The starting design is a helical minibinder of 77 residues, set against a largely helical face of its target, a thiol-disulfide isomerase/thioredoxin. All structures and binding outcomes described here are computational predictions, and none comes from an assay.

Target sequence: MKNLFLIAVLMMGITGLAQDELPSIELTTLEGSTVNLQNVGQEDGVTIVSLWATWCVPCLKELDAISEVYDDWQDETNVDLVAISIDDSRTVKRVKPLINGKSWDYTILLDTNNDVKRALGAATVPLTLLVKDGKIVYRHSGYSPGAENELYEKVQKFSK

Starting binder sequence: SYREYVERRIEKLREYFKNFMELFEEFKKLFFKVYEKYKKYEDELEYEDILMLILTHAYSEDKDELDAEKMIRIIFQ

In silico complex, binder last:
């Protein structure tokens, strides 16, 4: 009885502490198609998953900084970036105009119900993940100028 | 003296307003540059949406960061 209870508590603790796979959540593209979050990774590469919103200035600064070097990153490592907006029904209409105004070349998905935000435990945005072979291999919250350099070091590490 | 203390505070206020007006003029230029990107959405979006797009886009590009905390630090440093 005592040993079975301890094993059960350990197993519950282990399953509650590890989050190394993307959850199965259906998201919408800007064109209205459905994509499951579990399937956003690349077969032969690393994918950056960025949770952001149109109202999040630090998010825009991060994605702008990456956009200046994104072509070089893709050429060097085959990395791609999937930007998942957490804009809700009041603000989601701002997403497509902002993408056009910024001329960002990212894949854009919509988390209008914040199911992804909740499932990933994102207290704030920006939240940046690296995904390799369907697994989350790196996680970083927030942005300060220059942080994209550390992100790229992780991209290079996991692309080898 | 008390008079010297007051005169120093008045001089800091003059410098604050000069710095604020310079930062505001630079932000205003940026605001209208960004406005040109979003004015085509005037028939699709409410004015609040367009204003917020302009403001967040402009703030993301504003290297000088016009904000109240920065202005207060200039005055009281």
């Amino acid at each position: 009885m005592k040993n079975l209870f301890l094993i059960a508590v350990l197993m519950m603790g282990i399953t509650g502490l590890a989050q190394d796979e993307l959850p199965s959540i259906e998201l919408t593209t800007l064109e209205g198609s459905t994509v499951n979050l579990q399937n956003v990774g690349q077969e032969d590469g690393v994918t950056i998953v960025s949770l952001w919103a149109t109202w999040c200035v630090p998010c825009l600064k991060e994605l702008d900084a990456i956009s200046e070097v994104y072509d070089d990153w893709q050429d060097e490592t085959n990395v791609d970036l999937v930007a998942i907006s957490i804009d809700d029904s009041r603000t989601v209409k701002r997403v497509k105009p902002l993408i056009n105004g910024k001329s960002w070349d990212y894949t854009i998905l919509l988390d209008t119900n914040n199911d992804v935000k909740r499932a990933l435990g994102a207290a704030t945005v920006p939240l940046t993940l690296l995904v390799k072979d369907g697994k989350i291999v790196y996680r970083h919250s927030g942005y300060s100028p220059g942080a994209e350099n550390e992100l790229y070091e992780k991209v290079q590490k996991f692309s080898k | 003296s008390y008079r010297e203390y007051v005169e120093r505070r008045i001089e800091k206020l003059r410098e604050y307003f000069k710095n604020f007006m310079e930062l505001f003029e630079e932000f205003k230029k940026l605001f209208f540059k960004v406005y040109e990107k979003y004015k085509k959405y005037e028939d699709e979006l409410e004015y609040e949406d367009i204003l917020m797009l302009i403001l967040t886009h402009a703030y993301s590009e504003d290297k000088d960061e016009l904000d109240a905390e920065k202005m207060i630090r200039i005055i009281f440093q």

The binder's third helix supplies most of the interface. At one end, its Asp49 forms salt bridges with target Lys93 and Arg94, while Met52 leans on target Arg94 and Leu53 lies against target Arg94 and Leu98. Farther along, binder Thr56 hydrogen-bonds to the backbone of target Thr54 and touches target Trp55 and Val57. Binder His57 meets target Gly101 and Lys102, binder Tyr59 rests on target Val57, and binder Ser60 sits against target Leu60 while hydrogen-bonding to Lys102.

The second helix and the loop after it cover the area around target Pro97, which binder Tyr38, Tyr41 and Leu45 all touch. Tyr38 also reaches target Leu98 and Gly101. Each variant below is made from, and compared with, the best design so far, called the baseline.

## Variant 1: Y59I

Introducing Y59I into the binder leaves its predicted affinity for the target about the same. Binder Tyr59, on the third helix, rests against target Val57, and isoleucine keeps that contact. Valine offers a small nonpolar surface, which a branched aliphatic side chain can apparently cover about as well as an aromatic ring. The mutation is not carried forward.

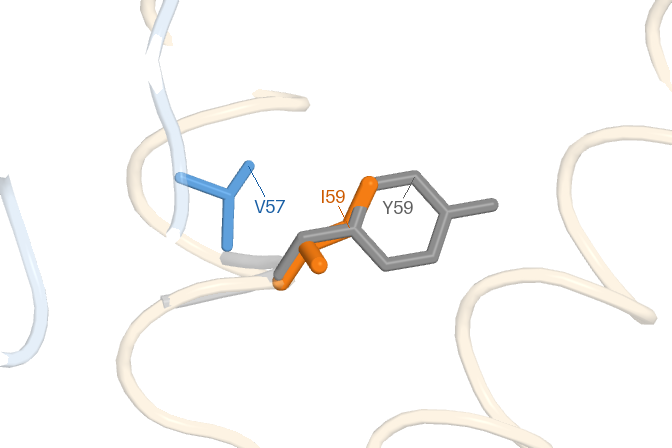
Y59I beside target Val57, with the old side chain in gray, the new one in orange and the target residue in blue. Each close-up shows one of several predicted models, with close polar atoms joined by dashes; only those that persist from model to model count as bonds in the text.

## Variant 2: S60Y

The S60Y variant is assessed next, and its predicted binding is far weaker than the baseline's. Binder Ser60 fits against target Leu60 and hydrogen-bonds to target Lys102. Tyrosine gives up both interactions and lies against target Lys61 and Asp64 instead. A helical turn away, binder Thr56 picks up target Leu60 but loses its hydrogen bond to the Thr54 backbone. The ring is probably too large for the serine's place and disturbs the fit around it. Ser60 stays.

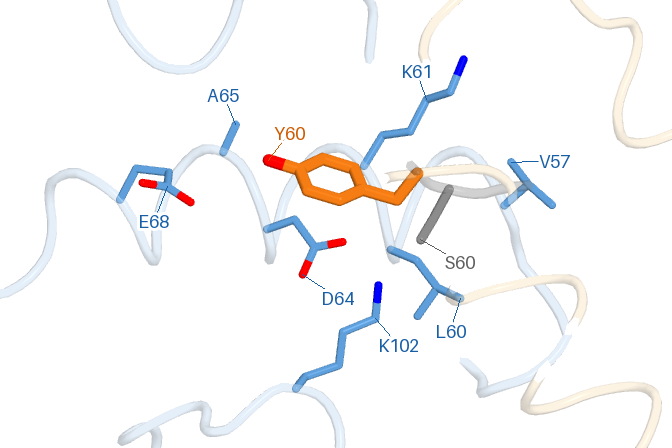
S60Y among target residues including Leu60, Lys61, Asp64 and Lys102.

## Variant 3: D64E

Grafting D64E onto the baseline leaves its modelled grip on the target essentially unchanged. Binder Asp64 lies in the loop after the third helix, and neither it nor the glutamate makes a lasting contact with the target. The mutation keeps the negative charge and adds only a methylene group, so the target presumably sees little difference. The baseline keeps its aspartate.

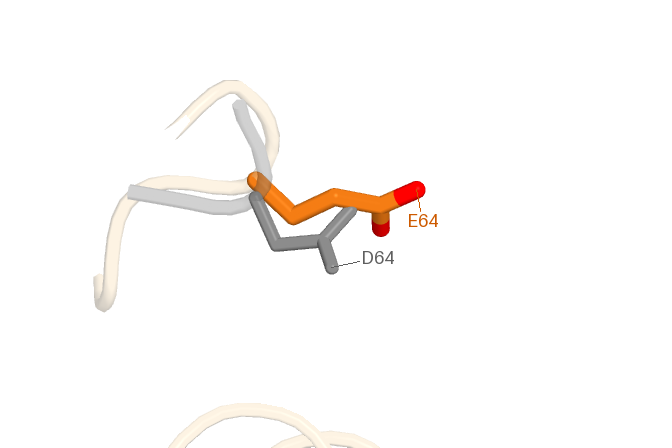
D64E in the binder, with no target residue near enough to be drawn.

## Variant 4: L53F

Introducing L53F sharply decreases the binder's predicted affinity. Binder Leu53 sits on the third helix in the middle of the interface, against target Arg94 and Leu98. With phenylalanine there, the binder has no reliably predicted placement on the target, so new contacts cannot be described. Both side chains are hydrophobic, which suggests a problem of size and shape: a broad, rigid ring may not fit where leucine does. Leu53 is retained.

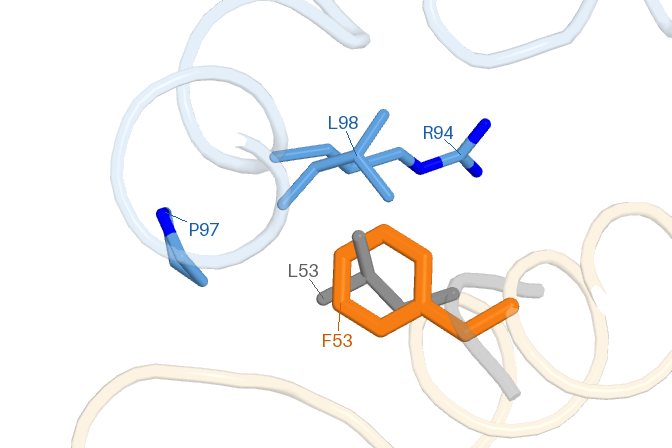
L53F with target Arg94, Pro97 and Leu98.

## Variant 5: E65Q

For the E65Q variant, computed binding is on par with that of the baseline. The mutation removes a negative charge from the binder loop after the third helix while preserving side-chain size. Neither residue engages the target consistently. Elsewhere, binder His57 loses its contact with target Gly101, at no evident overall cost. The baseline does not change.

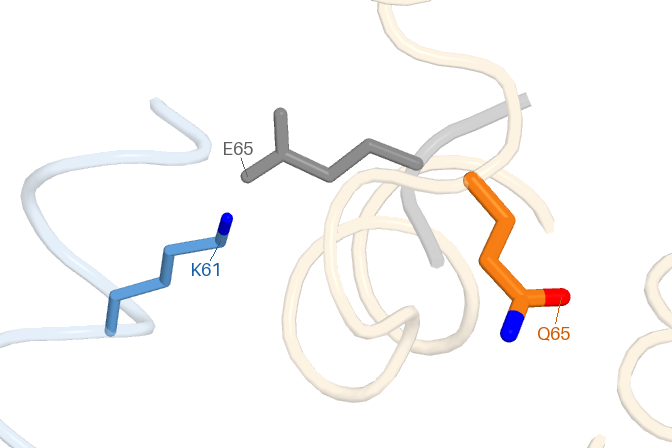
E65Q shown with target Lys61.

## Variant 6: D62S

Grafting D62S onto the baseline improves its predicted grip on the target. Binder Asp62, in the same loop, only grazes target Lys61, whereas Ser62 forms a backbone hydrogen bond with that lysine. An acid near a lysine might look worth keeping, but this pair forms no salt bridge in the model. The smaller, neutral serine may let the loop settle where its main chain can make the bond. D62S is carried forward into the new baseline.

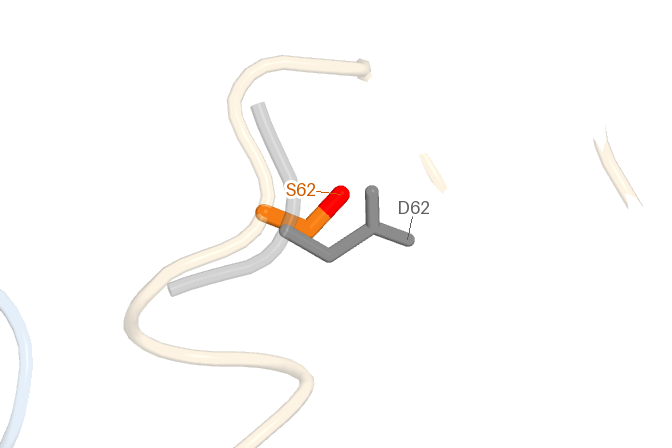
D62S in close-up, with no target residue drawn.

## Variant 7: T56S

Introducing T56S into the binder lowers its expected affinity. On the third helix, binder Thr56 hydrogen-bonds to the backbone of target Thr54 and nestles against target Trp55 and Val57. Serine preserves the hydrogen bond but loses the nonpolar contacts, and a new contact between binder Met52 and target Trp55 does not make up the difference. Since the two residues differ only by a methyl group, that methyl seems to provide useful packing. Thr56 stays.

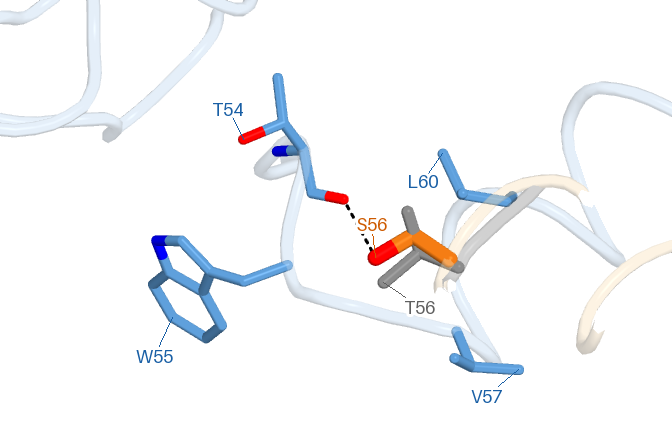
T56S with target Thr54, Trp55, Val57 and Leu60.

## Variant 8: L45H

Here the variant is L45H, and its modelled binding is much weaker than the baseline's. Binder Leu45, in the loop before the third helix, spans target Lys93 and Pro97. Histidine holds on to Lys93 alone. Binder Leu53 comes into contact with Pro97, while binder Thr56 parts from target Trp55. A proline ring and the hydrocarbon stem of a lysine make a nonpolar surface, which likely suits leucine much better than a flat, polar imidazole. The mutation is set aside.

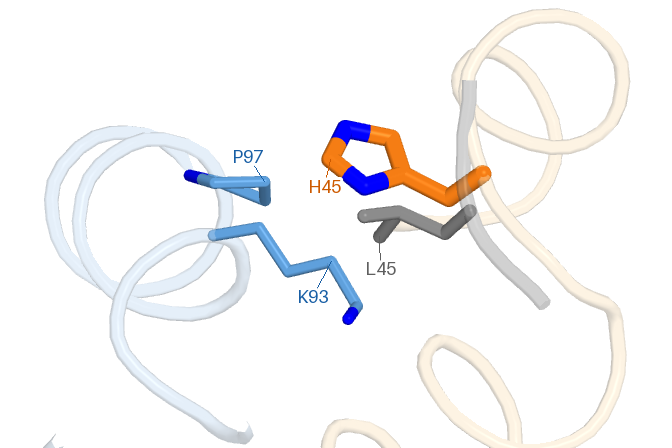
L45H next to target Lys93 and Pro97.

## Variant 9: Y41S

Grafting Y41S onto the baseline greatly loosens its predicted grip. Binder Tyr41, just past the second helix, lies on target Pro97 and hydrogen-bonds to target Asn100. The serine variant yields no trustworthy bound arrangement, so its contacts are unknown. Serine still has a hydroxyl, but it is probably too short either to cover the proline or to reach the asparagine. The baseline keeps Tyr41.

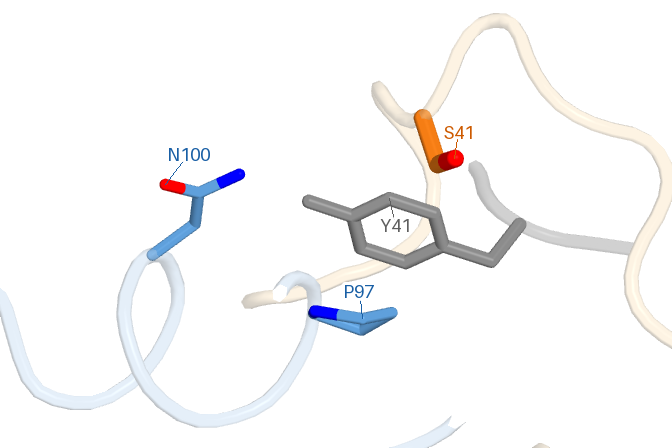
Y41S laid onto the earlier design's pose, with target Pro97 and Asn100.

## Variant 10: Y2L

Introducing Y2L into the binder increases its computed affinity for the target. Position 2 is at the start of the binder's first helix, where neither tyrosine nor leucine has any persistent contact with the target. The contacts therefore do not explain the gain. Leucine generally favors helices more than tyrosine does, so an effect on the binder's own fold is possible, though unproven. Y2L joins D62S in the baseline.

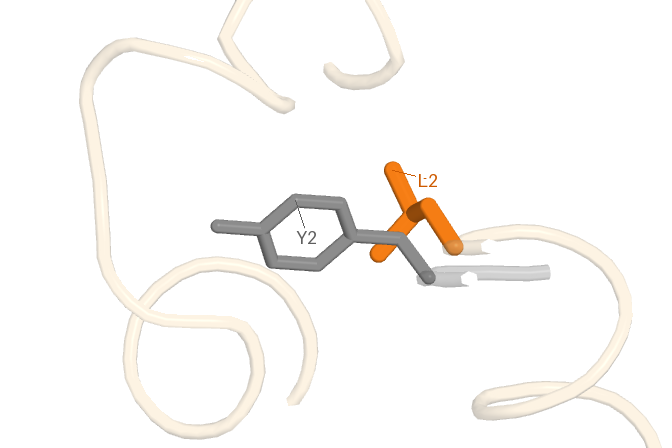
Y2L in the binder, too far from the target for any of its residues to be drawn.

## Variant 11: Y59I

Y59I is now assessed alongside D62S and Y2L, and its predicted binding is stronger than that of the baseline. In this background, binder Tyr59 touches both target Val57 and Lys61. Isoleucine keeps only Val57, and the backbone hydrogen bond between binder Ser62 and target Lys61 disappears.

These losses do not account for an improvement, although a compact aliphatic side chain may match the valine more closely here. The same mutation makes little difference in the starting design, which suggests that its value depends on the rest of the sequence. Y59I is carried forward.

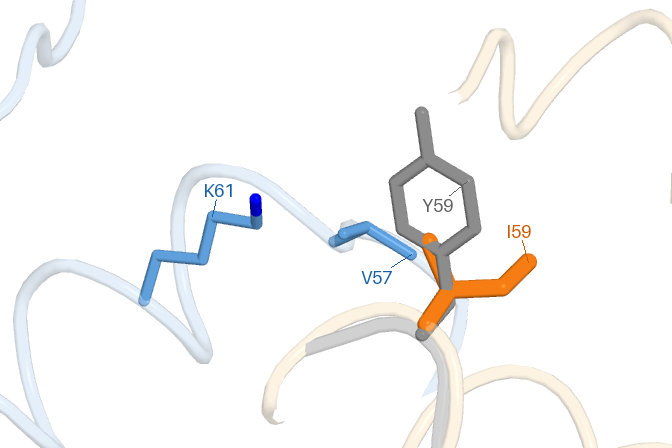
Y59I with target Val57 and Lys61.

## Variant 12: Y41M

Grafting Y41M onto the baseline leaves its expected grip about where it is. Methionine in this binder loop maintains the tyrosine's contact with target Pro97 but drops the hydrogen bond to target Asn100. Set beside Y41S, this suggests that the position mainly needs enough nonpolar bulk to cover the proline, and that neither the ring nor the hydrogen bond is essential. Tyr41 remains.

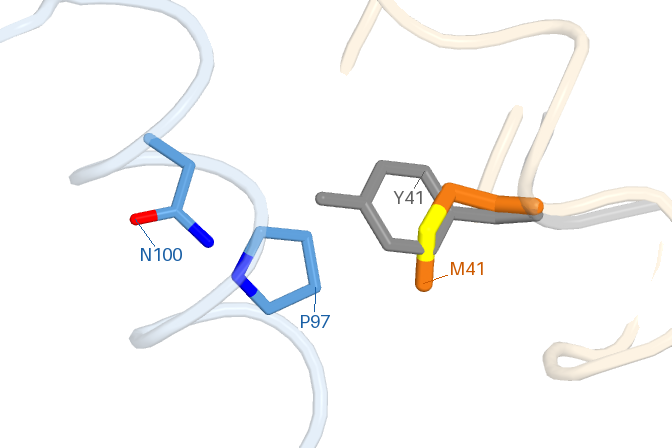
Y41M beside target Pro97 and Asn100.

## Variant 13: Y41F

Introducing Y41F makes little difference to the binder's predicted affinity. Phenylalanine lacks the hydroxyl of binder Tyr41, so it rests against target Pro97 and Asn100 without hydrogen-bonding. Binder Lys40 now bonds to Asn100, while binder Thr56 loses its bond to the backbone of target Thr54. These changes may offset one another, and the result again fits the idea that covering Pro97 matters most here. The mutation is not adopted.

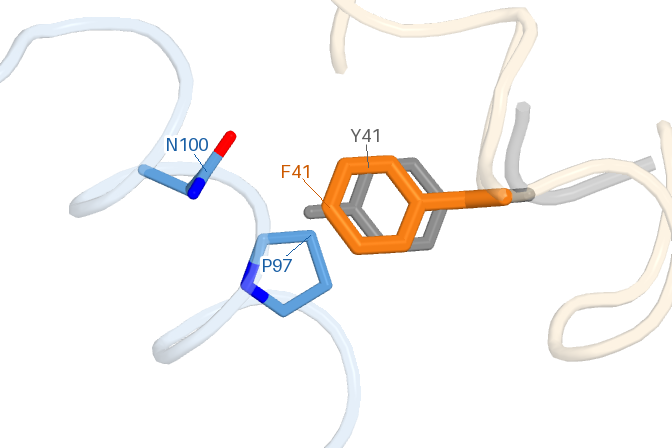
Y41F with target Pro97 and Asn100.

## Variant 14: I59Q

With the I59Q variant, computed binding is far weaker than the baseline's. Glutamine on the binder's third helix still touches target Val57, as isoleucine does. However, binder Ala68 on the fourth helix loses its own contact with Val57, and binder Met52 separates from target Trp55. The backbone hydrogen bond between binder Ser62 and target Lys61 returns without rescuing the variant.

Tyrosine and isoleucine both offer the valine a substantial nonpolar surface. A polar amide likely serves it poorly and unsettles the packing nearby. Ile59 stays.

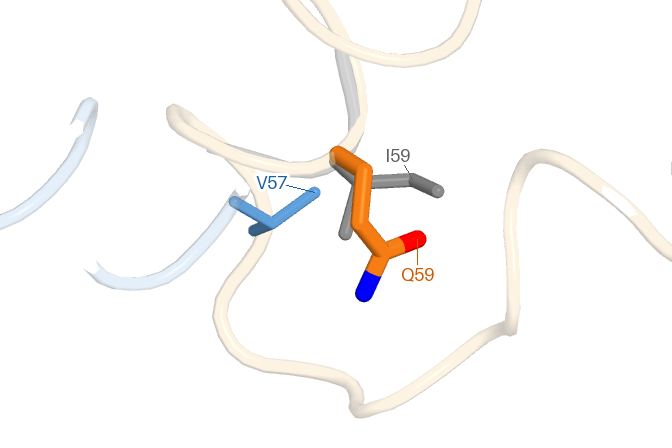
I59Q next to target Val57.

## Variant 15: D64A

Grafting D64A onto the baseline leaves its modelled grip much the same. In this baseline, the binder's loop residue Asp64 just brushes target Lys61, and alanine makes no sustained contact. Together with D64E, this implies that neither the length nor the charge of this side chain matters much to the interface. The baseline is unchanged.

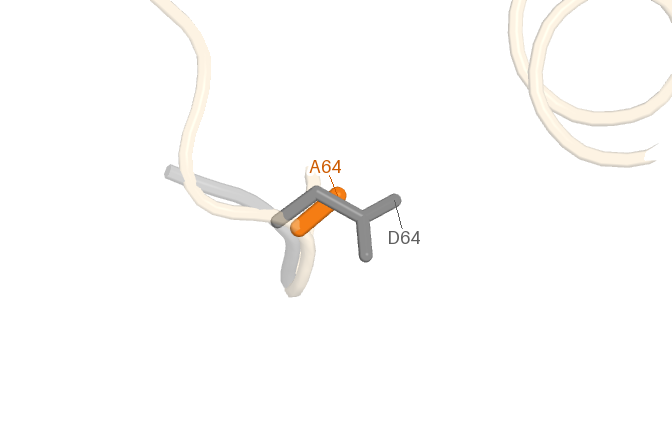
D64A in the binder, with no target residue within drawing range.

## Variant 16: I72R

Introducing I72R into the binder leaves its predicted affinity roughly unchanged. Binder Ile72, on the fourth helix, makes only glancing contact with target Trp55, and arginine finds no stable partner on the target. Binder Thr56 loses its hydrogen bond to the target Thr54 backbone and its contact with Val57, and the contacts do not explain why this costs so little. Position 72 itself seems peripheral enough for a long, charged side chain to face solvent. Ile72 is kept.

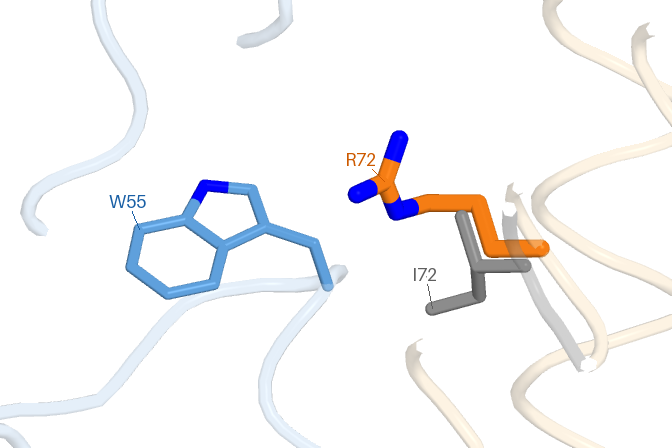
I72R shown with target Trp55.

## The resulting design

The best design overall carries Y2L, Y59I and D62S. It is predicted to bind far better than the starting design, and its interface is modelled with confidence.

Final binder sequence: SLREYVERRIEKLREYFKNFMELFEEFKKLFFKVYEKYKKYEDELEYEDILMLILTHAISESKDELDAEKMIRIIFQ

Most of the starting contacts persist. Target Val57 is now surrounded by binder Thr56, Ile59 and Ala68, and target Trp55 meets binder Met52 in place of Thr56. Binder Asp49 still touches target Lys93 and Arg94, but forms a salt bridge only with the arginine.

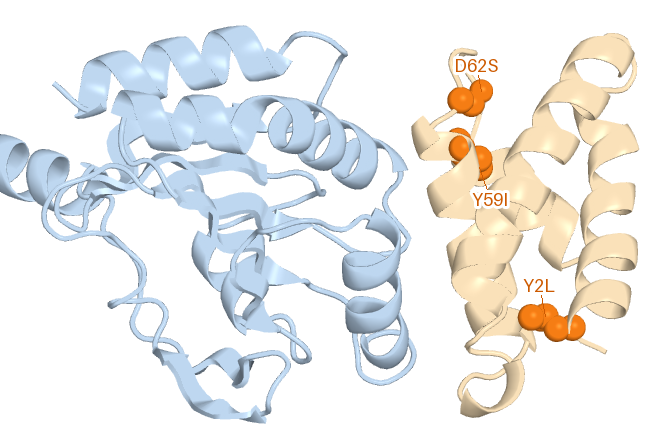
The whole final complex, with the target in pale blue, the binder in pale orange and the side chains changed by Y2L, Y59I and D62S as orange spheres.

## What this target wants from a binder

The predictions favor well-fitted nonpolar cover over the target's Pro97 and Leu98. Binder position 41 needs a sizeable hydrophobic side chain, with tyrosine, phenylalanine and methionine serving about equally and serine faring far worse. Leucine is strongly preferred to histidine at binder position 45 and to phenylalanine at 53. Binder Tyr38, Asp49, Met52 and His57 complete this part of the interface, though no variant tests them.

Around target Trp55, Val57 and Leu60, the predictions favor threonine at binder position 56, offering both a methyl and a hydroxyl, isoleucine at 59 and a small serine at 60. They also favor binder Ser62, although its hydrogen bond does not persist, and binder Leu2, for reasons the contacts leave open. Binder positions 64, 65 and 72 tolerate the changes tried. The changes to avoid, by these predictions, are bulky rings at binder positions 53 and 60, trimming 41 or 56 to serine, and polar replacements for the hydrophobic side chains at 45 and 59.